Reshaping a nanobody against the KH-like domain of Der

The target is the KH-like domain of the GTPase Der from Flavobacterium johnsoniae: QRISTSKFNEYMLKVIEAYPPPAMKGKYVKIKYCMQLPTQTPQFVFFANLPQYVKEPYKRYLENKIRDNWDFAGVPIDIYIREK

The starting nanobody, numbered sequentially like the target, is: QWQLVESGGGLVQAGGSLRLSCTASGFTFSRYNFGWYRQTAGNEREWVAFIFITGIIVYADSVKGRFTISRDNAKNTVYLQMNSLKPEDTAVYYCAAFLDDENSTIHWGQGTPVTVSS

This is the structural model for those sequences.
Amino acid sequence: QRISTSKFNEYMLKVIEAYPPPAMKGKYVKIKYCMQLPTQTPQFVFFANLPQYVKEPYKRYLENKIRDNWDFAGVPIDIYIREK
Amino acid sequence: QWQLVESGGGLVQAGGSLRLSCTASGFTFSRYNFGWYRQTAGNEREWVAFIFITGIIVYADSVKGRFTISRDNAKNTVYLQMNSLKPEDTAVYYCAAFLDDENSTIHWGQGTPVTVSS
């Protein structure tokens, strides 16, 4: 089962707005679009202006929020950050 | 009935290039997203690249900068240009088609084998 891109954005963009990625070297890190990839295990991509600055603690925050809204109990989740 | 047919695989030396093609028939090509996956014996298929109808393209880290996915709606064809090939790229490569919905089935081709010799 795959989450539609519109449902995934609707929830996750609010999550990101509530707790944005930390600013780095005076530059704001922005994530404005995201989606689930069509893969056997759950894999998600988030598109950022500065992907190198989205660190593991923030990826863990994103994973936790995904698990809060969708049932992936016992299933590993992979998160990729890519430049838009 | 729809069909996906891959071609362009073969044997190539490390550092070489191949271009894979995937020709689709039996459905409205322009409405579908496409991807390339690859599989080695005893392992699950892993994604390599996606091209979405929105224009979004995504690559796996292992191929980024070496592979290029593209589509030609007039020819109902998706391509994977593979440059700077490594022995680790040896696999059967599969084309896949899918829609962006919760119940979308992934449609698979039969695969085209690629062998990269050192």

Every structure and outcome here is computed, not measured at the bench.

Problem: In the starting nanobody, our template, Phe98, Asp100 and Glu102 meet the target's Pro38, Thr5 and Lys7, respectively. Is swapping Phe98 to Leu, Asp100 to Asn and Glu102 to Ser an improvement or a regression?

Solution: A large predicted regression, with no reliable pose. Trimming a ring and removing two charges may loosen the CDR3 loop's hold.

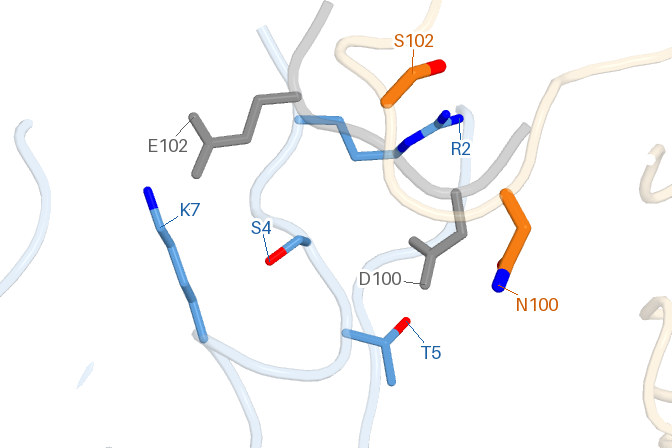
Asp100 to Asn and Glu102 to Ser on the template's pose, old side chains gray and new orange, with target residues including Thr5 and Lys7 blue. Each close-up shows one of several predicted models, with close polar atoms joined by dashes; only those that persist from model to model count as bonds in the text.

Problem: Binder Phe50 rests on target Leu37 and Pro38, and Ile56 on target Tyr33 and Phe47. Would Phe50 to Asp, Ile56 to Glu, Asp100 to Leu and Glu102 to Gln make a poorer binder?

Solution: Yes, a far poorer one is predicted. Its placement is uncertain, but burying acids against greasy surfaces is probably costly.

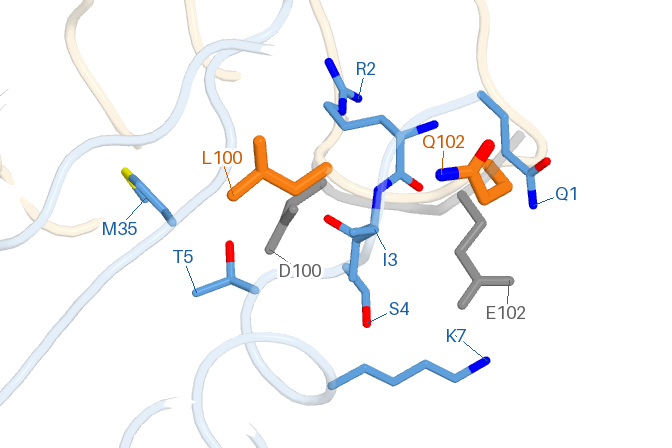
Asp100 to Leu and Glu102 to Gln, overlaid near target Thr5 and Lys7.

Problem: Binder Tyr59's backbone hydrogen-bonds to target Arg82, and Ser104 grazes target Arg2. What should we expect from Phe50 to His, Tyr59 to Leu, Glu102 to Ser and Ser104 to Glu?

Solution: Much weaker predicted binding, without a dependable pose. Histidine may be too polar for target Leu37 and Pro38.

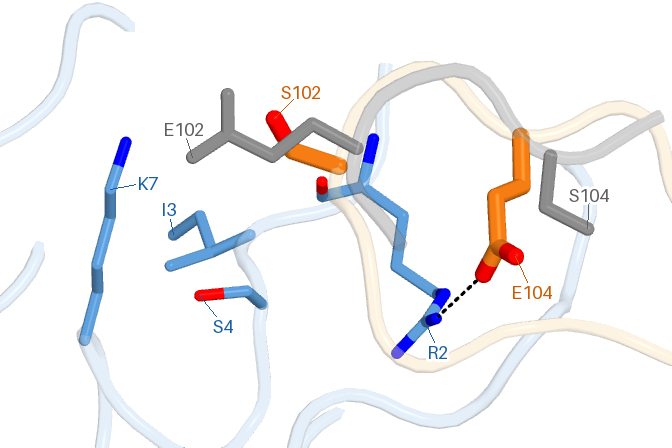
Glu102 to Ser and Ser104 to Glu near target Arg2 and Lys7.

Problem: Binder Phe52 touches target Met35, Val58 touches target Phe47, and Arg31 lacks a steady partner. Do Arg31 to Asp, Phe52 to Trp, Val58 to Asp and Glu102 to Asp help or hurt?

Solution: They hurt predicted binding badly, and no convincing complex emerges. An acid beside target Phe47 is one suspect.

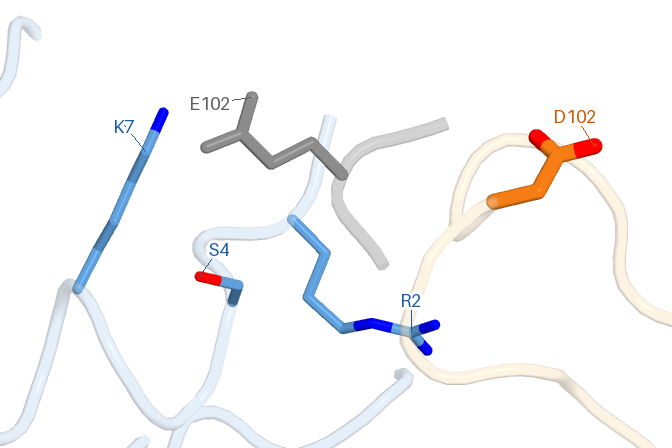
Glu102 to Asp, overlaid near target Arg2 and Lys7.

Problem: Binder Asp101 brushes target Arg2, while Glu102 forms a salt bridge with target Lys7. Would Val58 to Ile, Phe98 to Tyr, Asp101 to Lys and Glu102 to Arg weaken predicted binding?

Solution: Yes. Ile58 adds target Leu37, Tyr98 keeps target Pro38, and Asn103 hydrogen-bonds to target Arg2, but the salt bridge disappears. Positive charges probably suit this basic patch poorly.

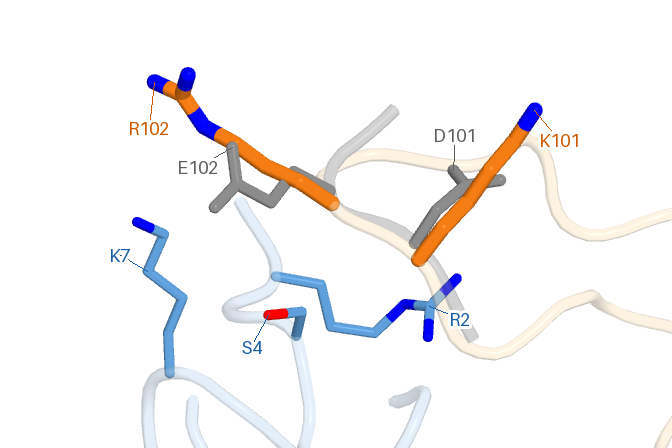
Glu102 to Arg and Asp101 to Lys near target Arg2, Ser4 and Lys7.

Problem: Binder Asp100 hydrogen-bonds to both backbone and side chain of target Thr5. What is the expected effect of Ile56 to Val, Tyr59 to Ala and Asp100 to Ile?

Solution: Binding is expected to fall sharply, and the pose is unresolved. Isoleucine's side chain cannot make those bonds, which may contribute.

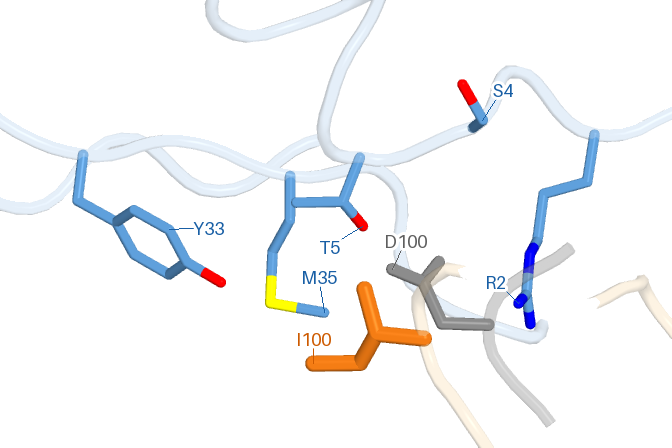
Asp100 to Ile near target Ser4 and Thr5.

Problem: Binder Phe52 leans on target Met35. Is a variant with Phe52 to Leu, Tyr59 to Gln, Asp100 to Asn and Glu102 to Asp a step forward or back?

Solution: A predicted step back. Leu52 adds target Phe47, Gln59 keeps the backbone bond to target Arg82, and Asn100 holds target Thr5 through its own backbone. However, the shorter Asp102 misses target Lys7 and Ile56 leaves target Tyr33, possibly outweighing the gains.

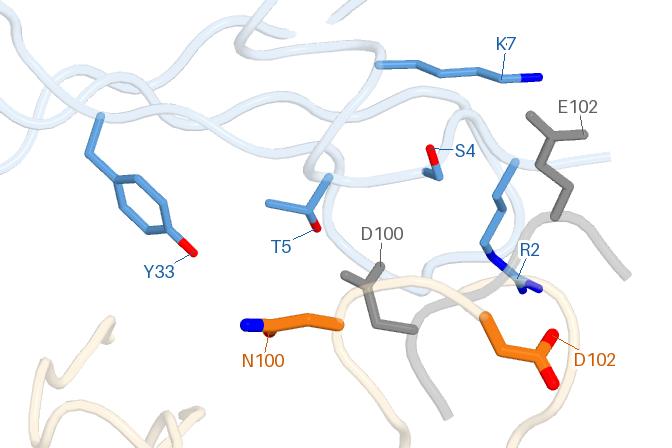
Asp100 to Asn and Glu102 to Asp near target Thr5 and Lys7.

Problem: Binder Ile56 lies against target Tyr33 and Phe47, and Ser104 skims target Arg2. Suppose we swap Ile56 to Gln and Ser104 to Gln. Does binding suffer?

Solution: No, it is predicted to be about as good, so the template stays. Gln56 keeps both aromatic partners, perhaps using its methylene groups. Gln104 settles against target Arg2 and Pro38, and Asp100 pairs with that arginine, without net benefit.

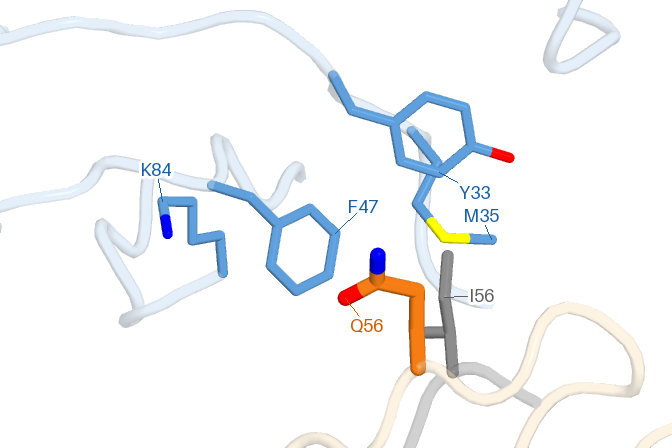
Ile56 to Gln near target Tyr33 and Phe47.

Problem: Binder Phe50 and Ile106 both touch target Pro38. What should Phe50 to Arg, Phe52 to Tyr, Glu102 to Leu and Ile106 to Asp do?

Solution: They are expected to diminish binding greatly, leaving no trustworthy pose. Surrounding a nonpolar proline with charges is a plausible cause.

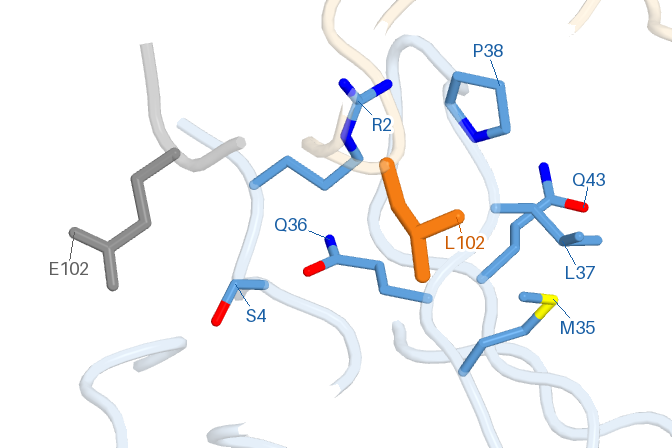
Glu102 to Leu, overlaid with target Arg2, Ser4 and Pro38.

Problem: Binder Val58 contacts target Phe47, while Thr105 has no lasting contact. Are Val58 to Leu and Thr105 to Ile an improvement or a regression?

Solution: A predicted improvement, and this variant becomes the template. Leu58 reaches target Val45, Phe47 and Arg82, while Ile105 replaces Ile106 on target Pro38. Better hydrophobic packing seems to outweigh losing a hydrogen bond to target Thr5 and the salt bridge to target Lys7, so that bridge looks dispensable.

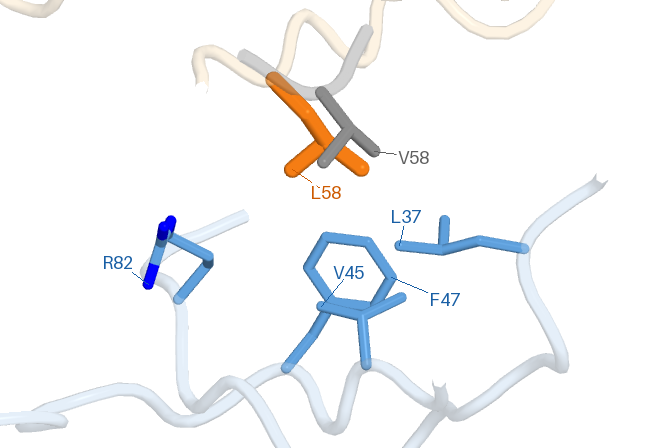
Val58 to Leu near target Val45, Phe47 and Arg82.

Problem: Binder Phe52 and Phe98 sit on target Met35 and Pro38, respectively; Thr54 and Ile106 lack steady partners. Would Phe52 to Tyr, Thr54 to Asn, Phe98 to Trp and Ile106 to Ser make a poorer binder?

Solution: No, a better one is predicted, and all four join the template. Both aromatics keep their partners, Asn54 hydrogen-bonds to target Tyr33, and Ile56 gains target Met35. The new bond or tryptophan's broader ring may help, though neither is tested alone.

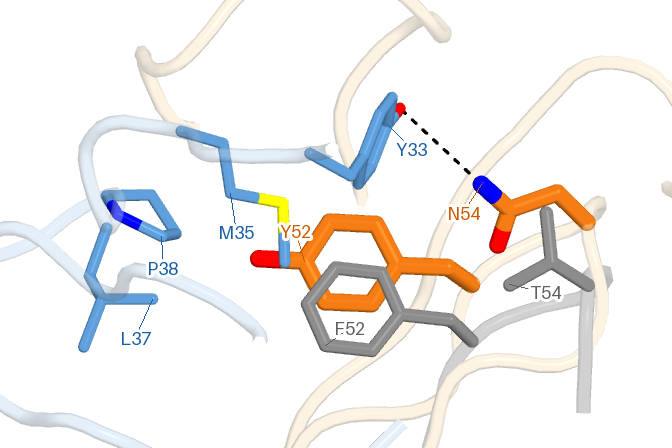
Phe52 to Tyr and Thr54 to Asn near target Tyr33 and Met35.

Problem: Binder Asp101 now hydrogen-bonds to target Thr5 and Ser6, while Phe34 and Glu102 make no stable target contact. What is the expected effect of Phe34 to Met, Asp101 to Glu and Glu102 to Thr?

Solution: They are expected to enhance binding, and all enter the template. Glu101 and Thr102 only brush the target, but binder Asp100 and Asn103 gain hydrogen bonds to target Thr5. The loop may be settling into a better position.

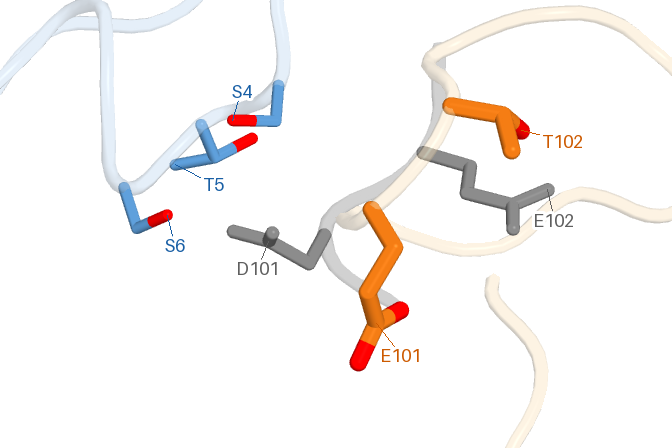
Asp101 to Glu and Glu102 to Thr near target Ser4, Thr5 and Ser6.

Problem: Binder Asn54 now just grazes target Tyr33, and Ile105 rests on target Pro38. Do Asn54 to Thr and Ile105 to Pro help or hurt?

Solution: They hurt predicted binding. Pro105 keeps its partner, but Thr54 has none, and Asp100 and Asn103 release target Thr5. Proline's constrained backbone may distort the loop.

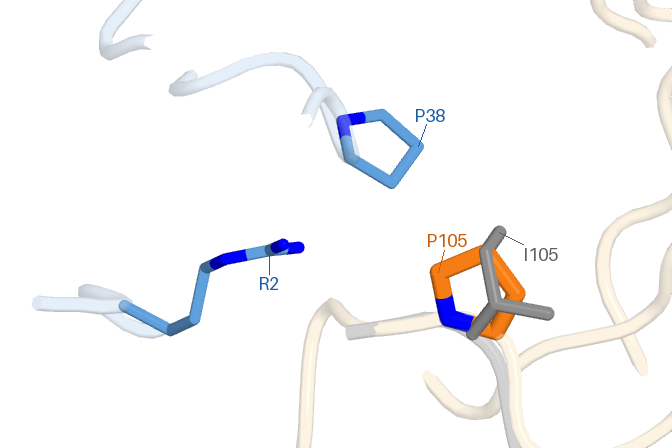
Ile105 to Pro near target Arg2 and Pro38.

Problem: Binder Leu58 touches target Phe47, while Leu99 has no regular partner. Would Leu58 to Val and Leu99 to Lys give a poorer binder?

Solution: Yes, in the prediction. Val58 still meets target Phe47, Lys99 stays unengaged, and hydrogen bonds to target Arg82 and Thr5 even appear. The contacts do not explain the decline.

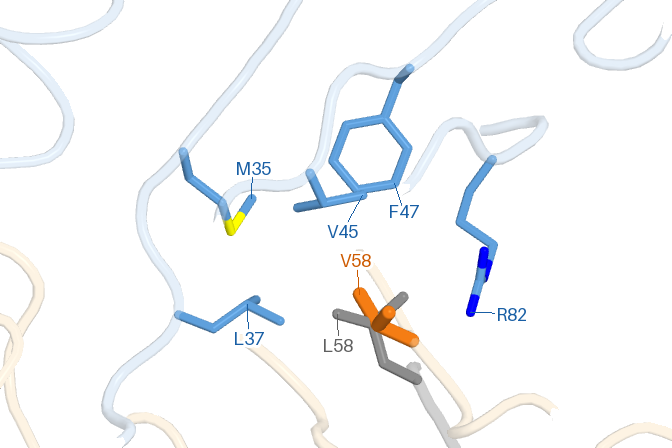
Leu58 to Val near target Val45 and Phe47.

Problem: Binder Phe50, Tyr52 and Ile105 together cover target Met35, Leu37 and Pro38, while Asp100 holds target Thr5. What should follow from Phe50 to Trp, Tyr52 to Ile, Asp100 to Asn and Ile105 to Thr?

Solution: A steep drop in predicted binding, with no settled pose. Tryptophan may crowd the site while the smaller Ile52 and Thr105 cover less of it.

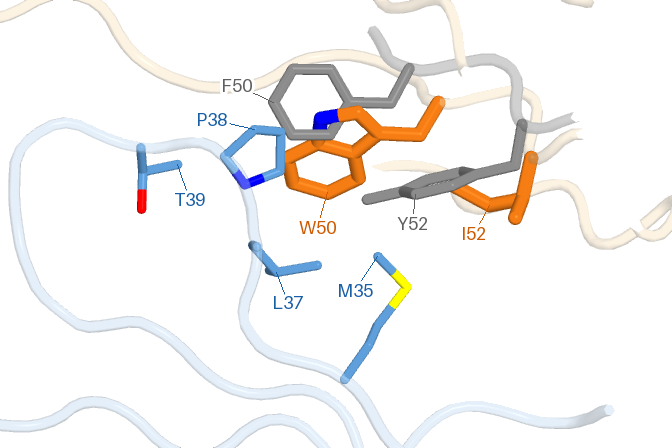
Phe50 to Trp and Tyr52 to Ile near target Met35, Leu37 and Pro38.

Problem: Binder Ser104 lies against target Arg2, Thr102 skims it, and Arg31 remains unengaged. Are Arg31 to Ser, Thr102 to Ile and Ser104 to Arg an improvement or a regression?

Solution: A predicted regression. The swapped positions keep similar contacts and Glu101 bonds to target Ser6, but Asn103 loses target Thr5. Repulsion between neighboring arginines may shift the loop.

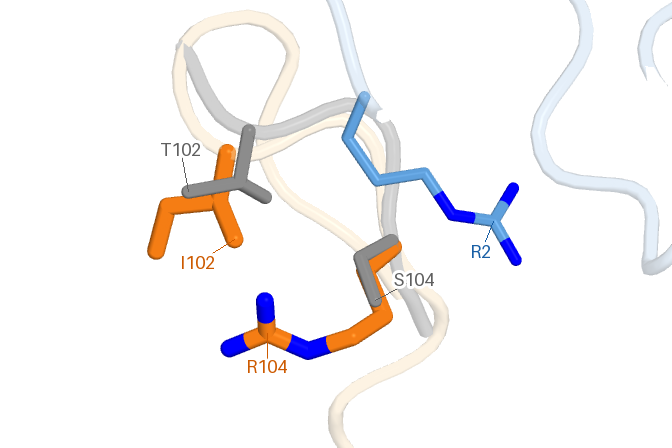
Ser104 to Arg and Thr102 to Ile near target Arg2.

Problem: Binder Leu58 meets target Phe47, and Thr102 lightly touches target Arg2. Would Leu58 to Val and Thr102 to Asp make a poorer binder?

Solution: Yes, a far poorer one is predicted. Both positions keep their partners, yet Asp100 and Asn103 let go of target Thr5. A displaced loop may compound the smaller side chain at 58.

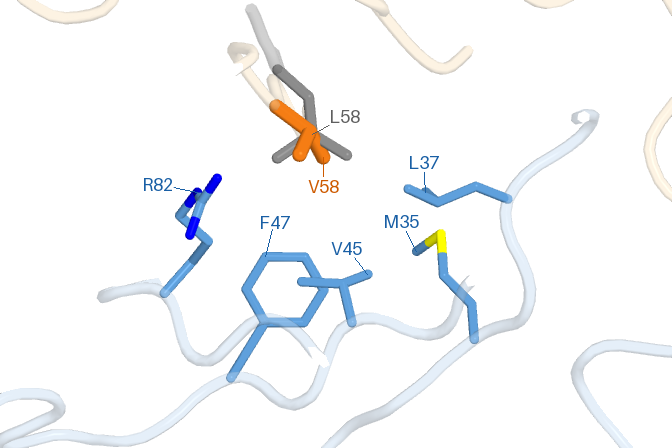
Leu58 to Val near target Leu37 and Phe47.

The best design carries Phe34 to Met, Phe52 to Tyr, Thr54 to Asn, Val58 to Leu, Phe98 to Trp, Asp101 to Glu, Glu102 to Thr, Thr105 to Ile and Ile106 to Ser. It has a confidently modelled interface and is predicted to bind far better than the start: QWQLVESGGGLVQAGGSLRLSCTASGFTFSRYNMGWYRQTAGNEREWVAFIYINGIILYADSVKGRFTISRDNAKNTVYLQMNSLKPEDTAVYYCAAWLDETNSISHWGQGTPVTVSS

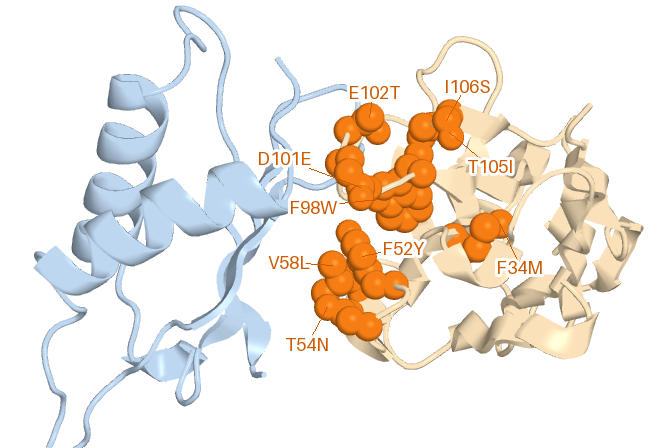
The final complex, target pale blue and binder pale orange, with changed side chains as orange spheres.

The predictions favor hydrophobic cover for the target's Met35, Leu37, Pro38 and Phe47. The binder supplies it with aromatics at 47, 50, 52 and 98 and aliphatic side chains at 56, 58 and 105. Leucine appears preferable at 58, while 56 tolerates glutamine. Around that core, binder Tyr37 hydrogen-bonds to target Pro38's backbone, Asp61 forms a salt bridge with target Arg82, and the small polar Asp100 and Asn103 hold target Thr5.

Since the swaps come in groups, individual blame is tentative. Still, the predictions disfavor replacing binder Phe50 or Asp100, putting charges on the hydrophobic patch, adding positive residues near target Arg2, and loop changes that pull CDR3 away from target Thr5.